Interviewer: A phenylalanine in a loop, just ahead of a short helix, stands out at this site on the molybdopterin synthase sulfur carrier subunit from Candidatus Bipolaricaulota.

The target sequence is MKISVKLFGEFRAVVGADRLDLDLPEGTTCGEALRILAEREPVLGPLLFKEGRLREHLHVFVNGRNVAHLRGEATRLASGDAMTFFPPISGG

The starting antibody Fv is VH: EVQLLESGGGLVQPGGSLRLSCAVSGITVSDYDMNWVRQAPGKGLEWIGIIYPSGATSYATWAKGRFTISRDNSKNTVYLQMNSLRAEDTAVYYCARTLGLGPGGGYFDLWGQGTLVTVSS VL: DIQMTQSPSSVSASVGDRVTITCQSSPSDYGNSVSWYQQKPGKAPKLLIYETSKLQSGVPSRFSGSGSGTDFTLTISSLQPEDFATYYCGGLDYDSDEYTFGGGTKVEIK

The predicted pose of the binder on its target:
Amino acid sequence: MKISVKLFGEFRAVVGADRLDLDLPEGTTCGEALRILAEREPVLGPLLFKEGRLREHLHVFVNGRNVAHLRGEATRLASGDAMTFFPPISGG
Amino acid sequence: EVQLLESGGGLVQPGGSLRLSCAVSGITVSDYDMNWVRQAPGKGLEWIGIIYPSGATSYATWAKGRFTISRDNSKNTVYLQMNSLRAEDTAVYYCARTLGLGPGGGYFDLWGQGTLVTVSS
Amino acid sequence: DIQMTQSPSSVSASVGDRVTITCQSSPSDYGNSVSWYQQKPGKAPKLLIYETSKLQSGVPSRFSGSGSGTDFTLTISSLQPEDFATYYCGGLDYDSDEYTFGGGTKVEIK
């Protein structure tokens, strides 16, 4: 199944692209998709993960809905879904 | 106390180049998003671009190709290189720190004093 | 491209008046937020309000921010002599990933 990823801020700047397409196994969750993304775009790894865990305060959206209001990292993706995320809030 | 201090402004002819500096004290500059913002005399604020902790940069569409942001971590300083300058580039140039960049967007919590650039023949 | 539409462009007011400044942004699928800045002649802008309604440290409580969606407001509940200045809203344009400012509101003594 295919999903699109929209990039903003530092994520967009380090990748050099506004959007990426991922071809994922059926039933892939949001958290699994982020790990696959970090493997394909290693520059994103340090920005998405710390000590093997998704960074705190990272805001992840699927089809415009914050996954914090869904099942979080366990939110299942479907073909044609659009995922985006914003960097953690810095300055602390 | 954290301070941002711009320098390098002055008079330059159209078509010329100028490099501005933003000397930062009280924080490590590479830990923060750093920005350049300008203001033409009697006009509003205009965002130019940003440099992220990683060293990656992003620019307003109008600034791409003429303006370049860089950073020297050993000097704790951010730079703005301006090329092919025009009369409409006459402005006070500020460096500023961004905090926050979640769904609500960032905000500029610290500003330098500004440095004036005048582009005139 | 999203523009920040700020109004009014100027306000003539007296000490003690309630002053309201509005800022309108384009819609966003991710939610919108604005920040508000004060600028006095010859000085750098100063952050007043961040994340729509949060008061920056050291800013008097007579300043408040509100809004949601596309409509945002800065309120000065009782104007003081030191509040005569130009005010700007600012926000991120998620379509272009660029920061934008409103055109400014000059608050002048009547």

How should we read what follows?

Designer: All structures and binding effects here are model predictions, not experimental findings. H: and L: mark the antibody's heavy and light chains, target residues have no prefix, and numbering is sequential along each chain.

Interviewer: The first step takes H:tyrosine 52 to threonine, H:serine 54 to lysine and H:glycine 100 to tryptophan. What happens?

Designer: H:Tyr52 rests against Gly9, Glu10 and Ala13, H:Ser54 hydrogen-bonds to Glu10, and H:Gly100 grazes Ile89 and Ser90. The variant ranks far lower, with no reliable placement. Losing both the ring and the serine hydroxyl may loosen the hold on the helix.

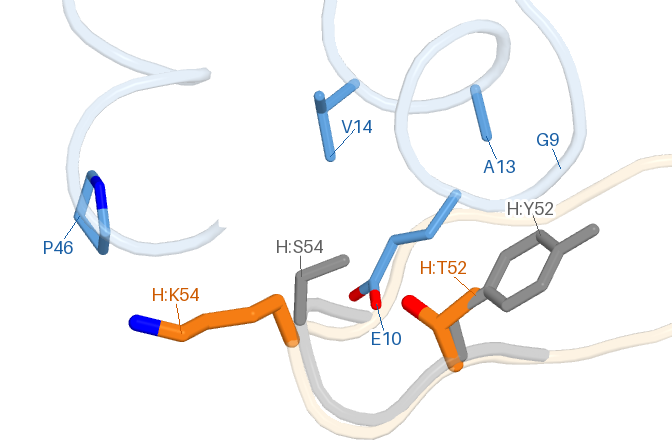
H:Tyr52 to threonine and H:Ser54 to lysine, overlaid on the earlier pose near Glu10 and Ala13, with old side chains gray, new ones orange and target residues blue. Only one of the repeated predictions is pictured each time, with dashes for its possible hydrogen bonds; some don't hold up in repeat predictions, and the text doesn't count them.

Interviewer: What about H:tyrosine 52 to tryptophan, H:leucine 101 to glutamine and L:tyrosine 94 to serine?

Designer: Besides the helix contact, these involve H:Leu101 on Pro87 and L:Tyr94 on Phe8 and Phe86. The ranking holds about level. Tryptophan and glutamine keep their predecessors' partners, while L:Ser94 loses Phe86 but makes a backbone hydrogen bond with Arg12. A larger aromatic seems tolerable at H:52.

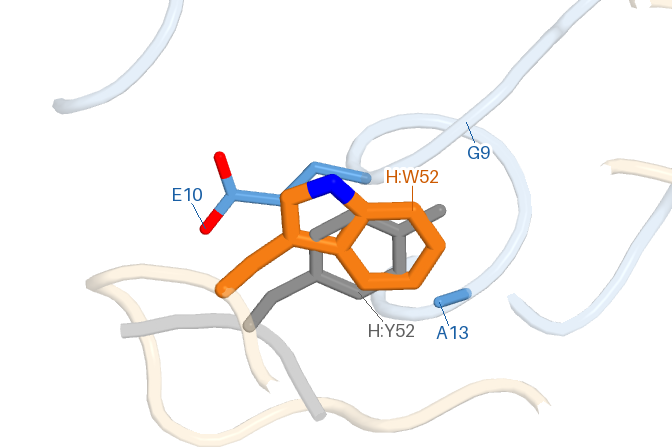
H:Tyr52 to tryptophan beside Gly9, Glu10 and Ala13.

Interviewer: And H:tyrosine 52 to leucine, L:aspartate 29 to asparagine and L:serine 96 to glycine?

Designer: H:Tyr52 covers the start of the helix, L:Asp29 brushes Gly64, and L:Ser96 has a backbone hydrogen bond with Arg12. This ranks far lower, and the binding position becomes uncertain. Leucine may be a poor substitute for a flat ring, though glycine could also slacken the light-chain loop.

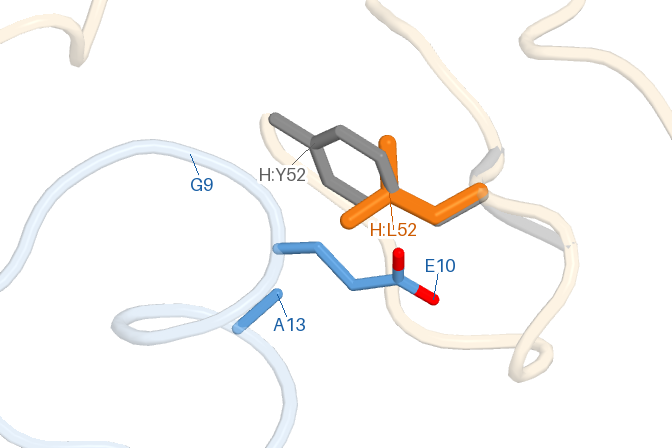
H:Tyr52 to leucine, overlaid on the earlier pose by Gly9, Glu10 and Ala13.

Interviewer: Next come H:alanine 56 to isoleucine, H:leucine 101 to glutamate and L:tyrosine 94 to phenylalanine.

Designer: The originals touch Ala13 and Val14, Pro87, and Phe8 and Phe86, respectively. Together the swaps are expected to hurt badly, leaving no dependable complex. Crowding the helix or putting a negative charge by a nonpolar patch could be responsible.

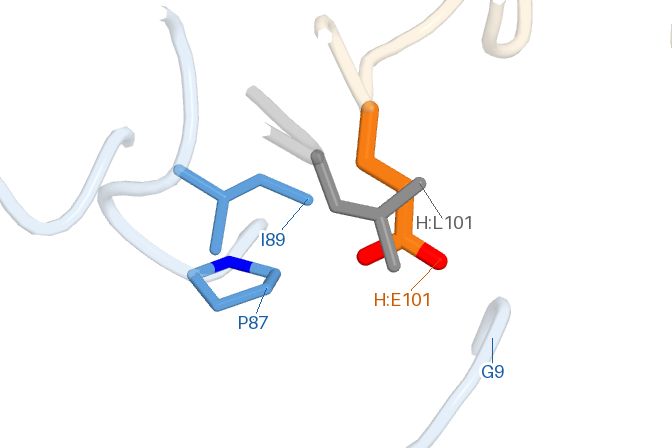
H:Leu101 to glutamate near Pro87 and Ile89.

Interviewer: How do H:glycine 100 to alanine, L:tyrosine 30 to phenylalanine and L:aspartate 97 to valine fare?

Designer: H:Gly100 makes only glancing contact, while L:Tyr30 lies against Phe8, Phe61, Thr84 and Phe86. L:Asp97 touches Phe8, hydrogen-bonds to the Gly9 backbone and forms a salt bridge with Arg12. The result ranks far lower and has no trustworthy pose. Valine can make neither polar bond, a plausible but unisolated cause.

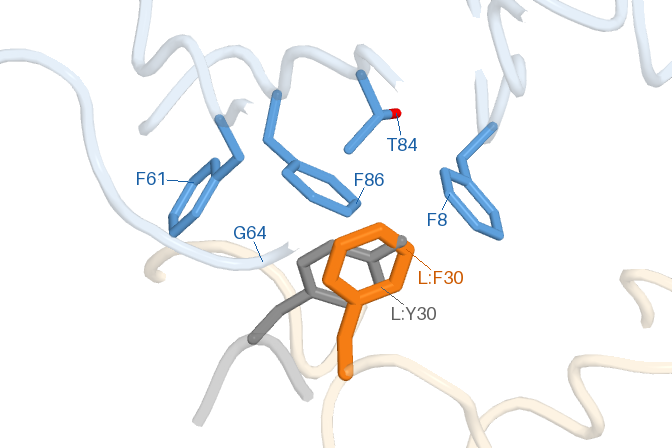
L:Tyr30 to phenylalanine among Phe8, Phe61, Thr84 and Phe86.

Interviewer: Take H:leucine 101 to arginine, H:proline 103 to glutamate and L:tyrosine 30 to glutamine.

Designer: H:Leu101 meets Pro87, H:Pro103 sits on His59, Phe61 and Phe86, and L:Tyr30 spans the neighboring aromatic patch. Little changes in the ranking. H:Arg101 finds no steady partner and L:Gln30 keeps only Phe8, but H:Glu103 retains proline's contacts and hydrogen-bonds to His59. That gain may offset the losses.

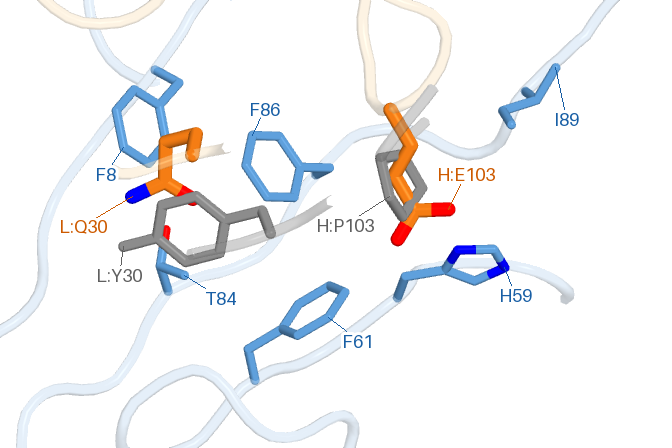
H:Pro103 to glutamate and L:Tyr30 to glutamine around Phe8, His59, Phe61 and Phe86.

Interviewer: What does H:leucine 99 to asparagine do alone?

Designer: The leucine skims Ser90 and Gly91 in the target's tail. The swap ranks about the same. Asparagine skims them too, so this side chain probably contributes little here.

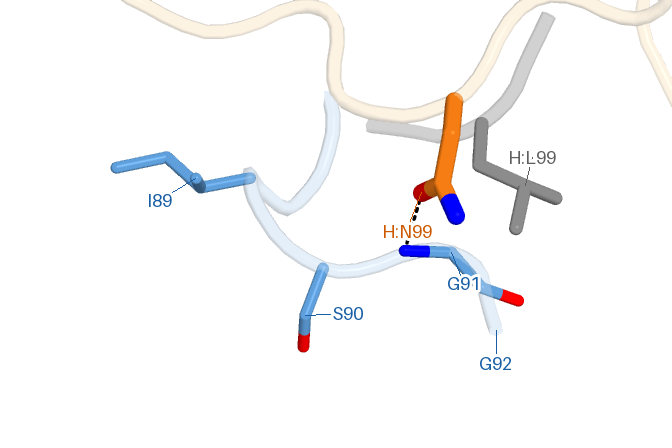
H:Leu99 to asparagine beside Ser90 and Gly91.

Interviewer: And H:glycine 100 to tyrosine?

Designer: The glycine lies just within reach of Ile89 and Ser90. The swap is expected neither to help nor to hurt. The ring settles on Pro87 and H:Leu101 picks up Ile89, so there is apparently room, but no reward for filling it.

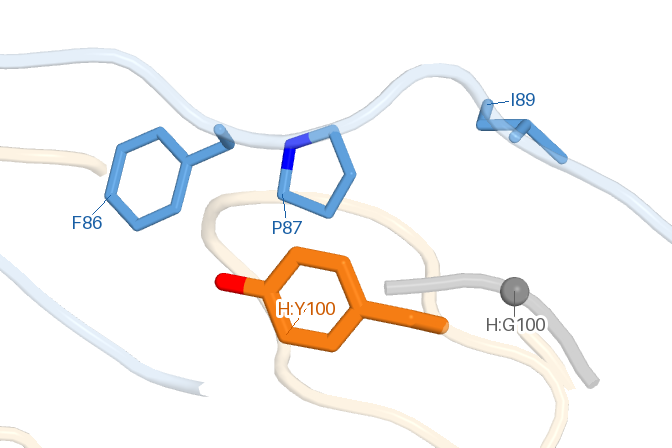
H:Gly100 to tyrosine near Phe86, Pro87 and Ile89.

Interviewer: Now H:leucine 99 to isoleucine, H:glycine 100 to glutamate and L:aspartate 97 to arginine.

Designer: The heavy-chain pair lightly touch the tail, and L:Asp97 bonds with Gly9 and Arg12. The variant ranks lower. H:Ile99 grazes Ile89 and H:Glu100 meets Pro87. L:Arg97 gains a salt bridge with Asp18 and a hydrogen bond to the Leu7 backbone, but puts positive charge near Arg12, which may outweigh both.

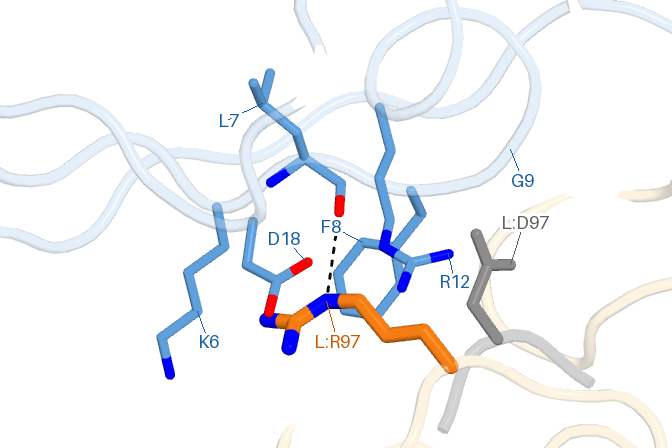
L:Asp97 to arginine with Leu7, Phe8, Arg12 and Asp18.

Interviewer: What comes of H:tyrosine 52 to lysine?

Designer: The current lead is still the starting design, with that ring on Gly9, Glu10 and Ala13. Lysine ranks far lower, and no clear binding mode emerges. Despite the opposite charge on Glu10, this spot seems to need a broad, flat surface.

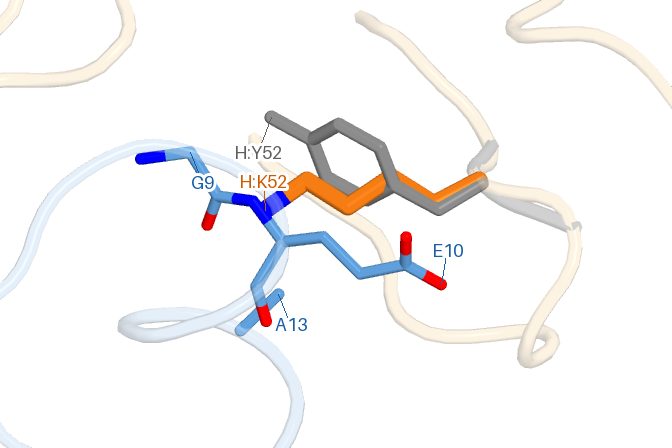
H:Tyr52 to lysine, overlaid on the earlier pose by Gly9, Glu10 and Ala13.

Interviewer: And H:tyrosine 52 to phenylalanine?

Designer: This removes just the hydroxyl from the ring on the helix. It ranks higher and becomes the current lead. Phenylalanine touches the same Gly9, Glu10 and Ala13, suggesting that the ring does the work, though the contacts don't explain the gain.

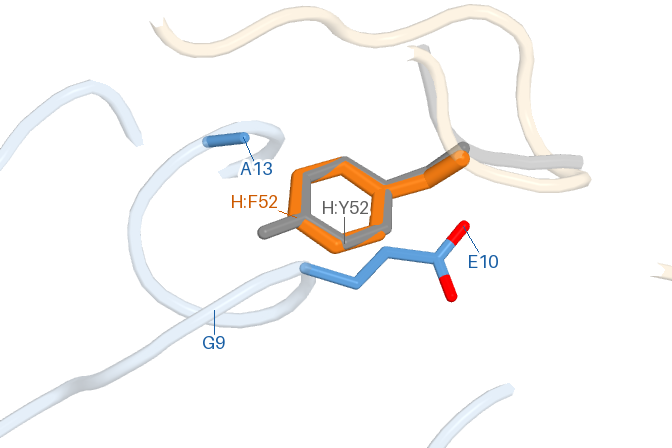
H:Tyr52 to phenylalanine against Gly9, Glu10 and Ala13.

Interviewer: Then we have H:phenylalanine 52 to tyrosine, L:leucine 92 to tyrosine and L:tyrosine 94 to phenylalanine.

Designer: H:Phe52 lies on the helix, L:Leu92 has no steady target partner, and L:Tyr94 touches Phe8 and Phe86. The combination is expected to help, and carries forward as the current lead. H:Tyr52 and L:Phe94 keep those contacts, L:Tyr92 just reaches Gly9, and H:Leu101 shifts from Pro87 to Phe86.

With H:52 back as it began, the advantage over the start belongs to the light-chain pair, perhaps through a snugger nonpolar fit around Phe8 and Phe86. Neither swap is tested alone.

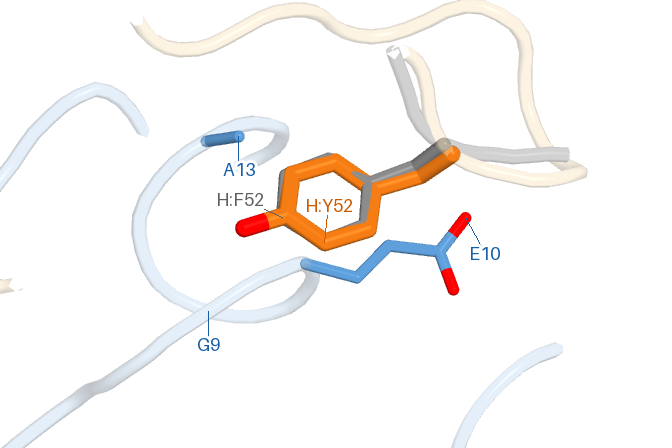
H:Phe52 to tyrosine against Gly9, Glu10 and Ala13.

Interviewer: How about H:serine 58 to aspartate, H:leucine 99 to valine and L:glutamate 51 to valine?

Designer: In the current lead, H:Ser58 has no stable target contact, H:Leu99 shares a backbone hydrogen bond with Ser90, and L:Glu51 brushes Ile89. These swaps rank lower. H:Asp58 forms a salt bridge with Arg12, H:Val99 leans on Ile89, and L:Val51 loses touch. The bonds to Ser90 and from L:Asp97 to Gly9 disappear, possibly costing more than the bridge supplies.

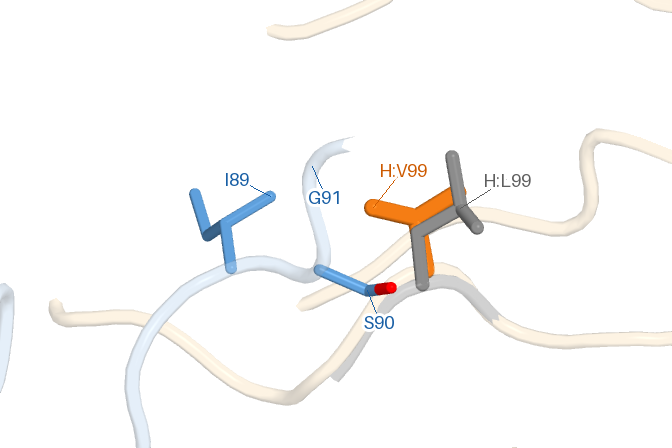
H:Leu99 to valine beside Ile89, Ser90 and Gly91.

Interviewer: What follows from H:glycine 102 to lysine?

Designer: The glycine makes faint contact with Phe86 and Ile89. The ranking is essentially unchanged. Lysine lies along Ile89 and H:Ala56 regains Val14, while L:Tyr30 loses Phe61, perhaps an even trade.

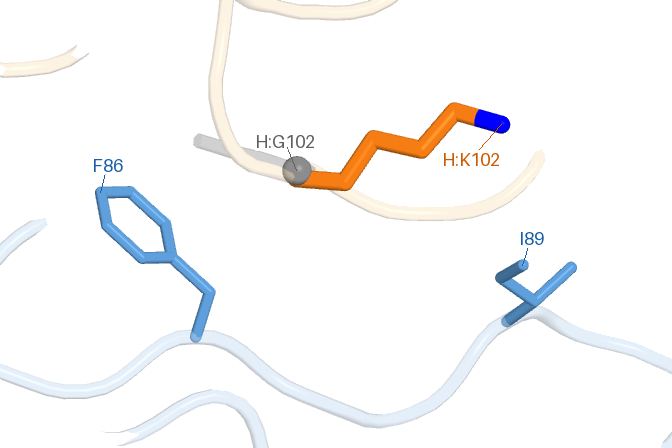
H:Gly102 to lysine near Phe86 and Ile89.

Interviewer: And from H:proline 53 to tyrosine?

Designer: The proline only grazes Glu10. Replacing it is expected to hurt badly. Tyrosine brushes Glu10 and Leu47, which hardly explains the drop. Proline may shape the loop that presents H:Tyr52 and H:Ser54.

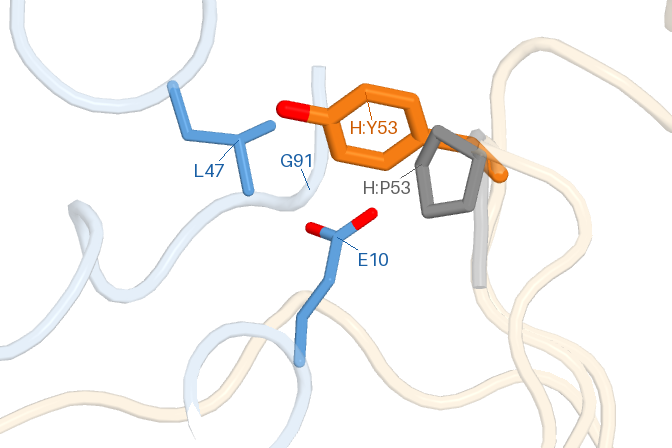
H:Pro53 to tyrosine near Glu10 and Leu47.

Interviewer: What does H:alanine 56 to isoleucine do by itself?

Designer: The alanine rests on Ala13. Isoleucine ranks lower. It adds Val14, and L:Asp95 gains a backbone hydrogen bond with Arg12, but H:Pro103 loses His59 and L:Tyr30 loses Phe61 and Phe86. Extra bulk at the helix may tip the antibody away from the strands.

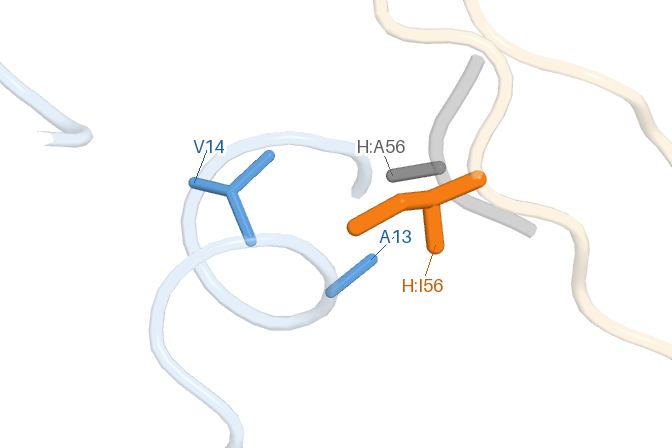
H:Ala56 to isoleucine against Ala13 and Val14.

Interviewer: Consider H:tyrosine 32 to leucine, L:tyrosine 92 to phenylalanine and L:phenylalanine 94 to leucine.

Designer: These residues touch Ser90, Gly9 lightly, and Phe8 and Phe86, respectively. The variant ranks far lower. H:Leu32 and L:Phe92 lose steady contact, while L:Leu94 keeps its partners. H:Leu101 also leaves Phe86, H:Pro103 leaves His59 and L:Tyr30 leaves Phe61. The smaller side chains may support the interface less well, though no single swap can be blamed.

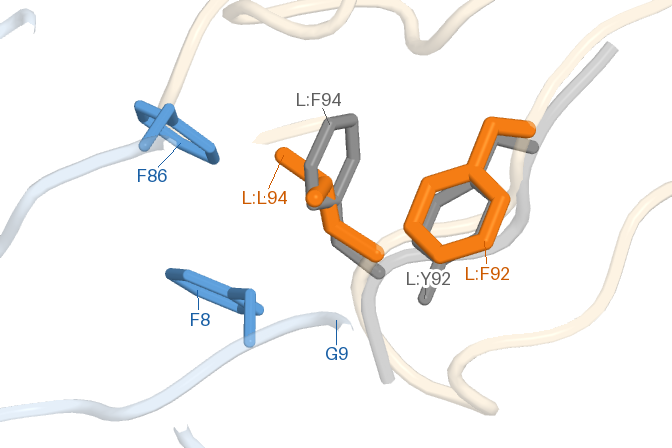
L:Phe94 to leucine and L:Tyr92 to phenylalanine near Phe8, Gly9 and Phe86.

Interviewer: And H:serine 58 to alanine, H:leucine 99 to tyrosine and H:proline 103 to leucine?

Designer: H:Ser58 is unengaged, H:Leu99 bonds to the Ser90 backbone, and H:Pro103 covers His59, Phe61 and Phe86. The set is expected to hurt. H:Ala58 stays unengaged, H:Tyr99 trades the bond for contact with Ile89, and H:Leu103 loses Phe86. The heavy-chain loop probably sits less well.

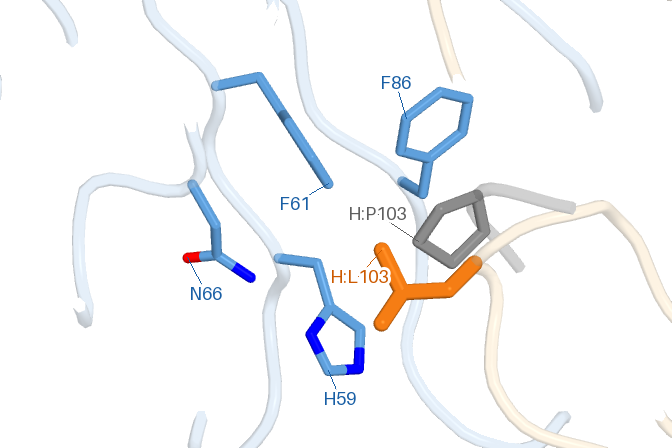
H:Pro103 to leucine with His59, Phe61 and Phe86.

Interviewer: Which design comes out best overall?

Designer: The one carrying L:leucine 92 to tyrosine and L:tyrosine 94 to phenylalanine. It ranks far higher than the start, with moderate confidence in its predicted interface.

Its sequence is VH: EVQLLESGGGLVQPGGSLRLSCAVSGITVSDYDMNWVRQAPGKGLEWIGIIYPSGATSYATWAKGRFTISRDNSKNTVYLQMNSLRAEDTAVYYCARTLGLGPGGGYFDLWGQGTLVTVSS VL: DIQMTQSPSSVSASVGDRVTITCQSSPSDYGNSVSWYQQKPGKAPKLLIYETSKLQSGVPSRFSGSGSGTDFTLTISSLQPEDFATYYCGGYDFDSDEYTFGGGTKVEIK

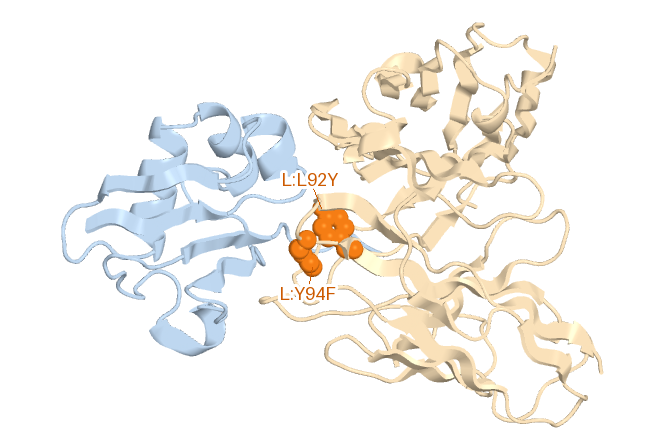
The whole final complex, with the target pale blue, the binder pale orange and side chains that differ from the start as orange spheres.

Interviewer: So what does this target want from a binder?

Designer: The predictions favor nonpolar and aromatic cover over Phe8, Phe61 and Phe86, supplied by L:Tyr30, L:Phe94, H:Leu101 and H:Pro103, with L:Tyr92 nearby. At the helix they favor an aromatic ring at H:52, proline at H:53 and a small residue at H:56, with H:Ser54 bonding to Glu10. Acidic L:Asp97 suits Arg12 and the Gly9 backbone, while H:Tyr32 and the H:Leu99 backbone hold Ser90.

They argue against nonaromatic residues at H:52, bulk at H:53 or H:56, and probably losing the acid at L:97. Extra contacts from H:100 or H:102 bring no predicted benefit, and a new salt bridge is no assurance of one when existing bonds are lost.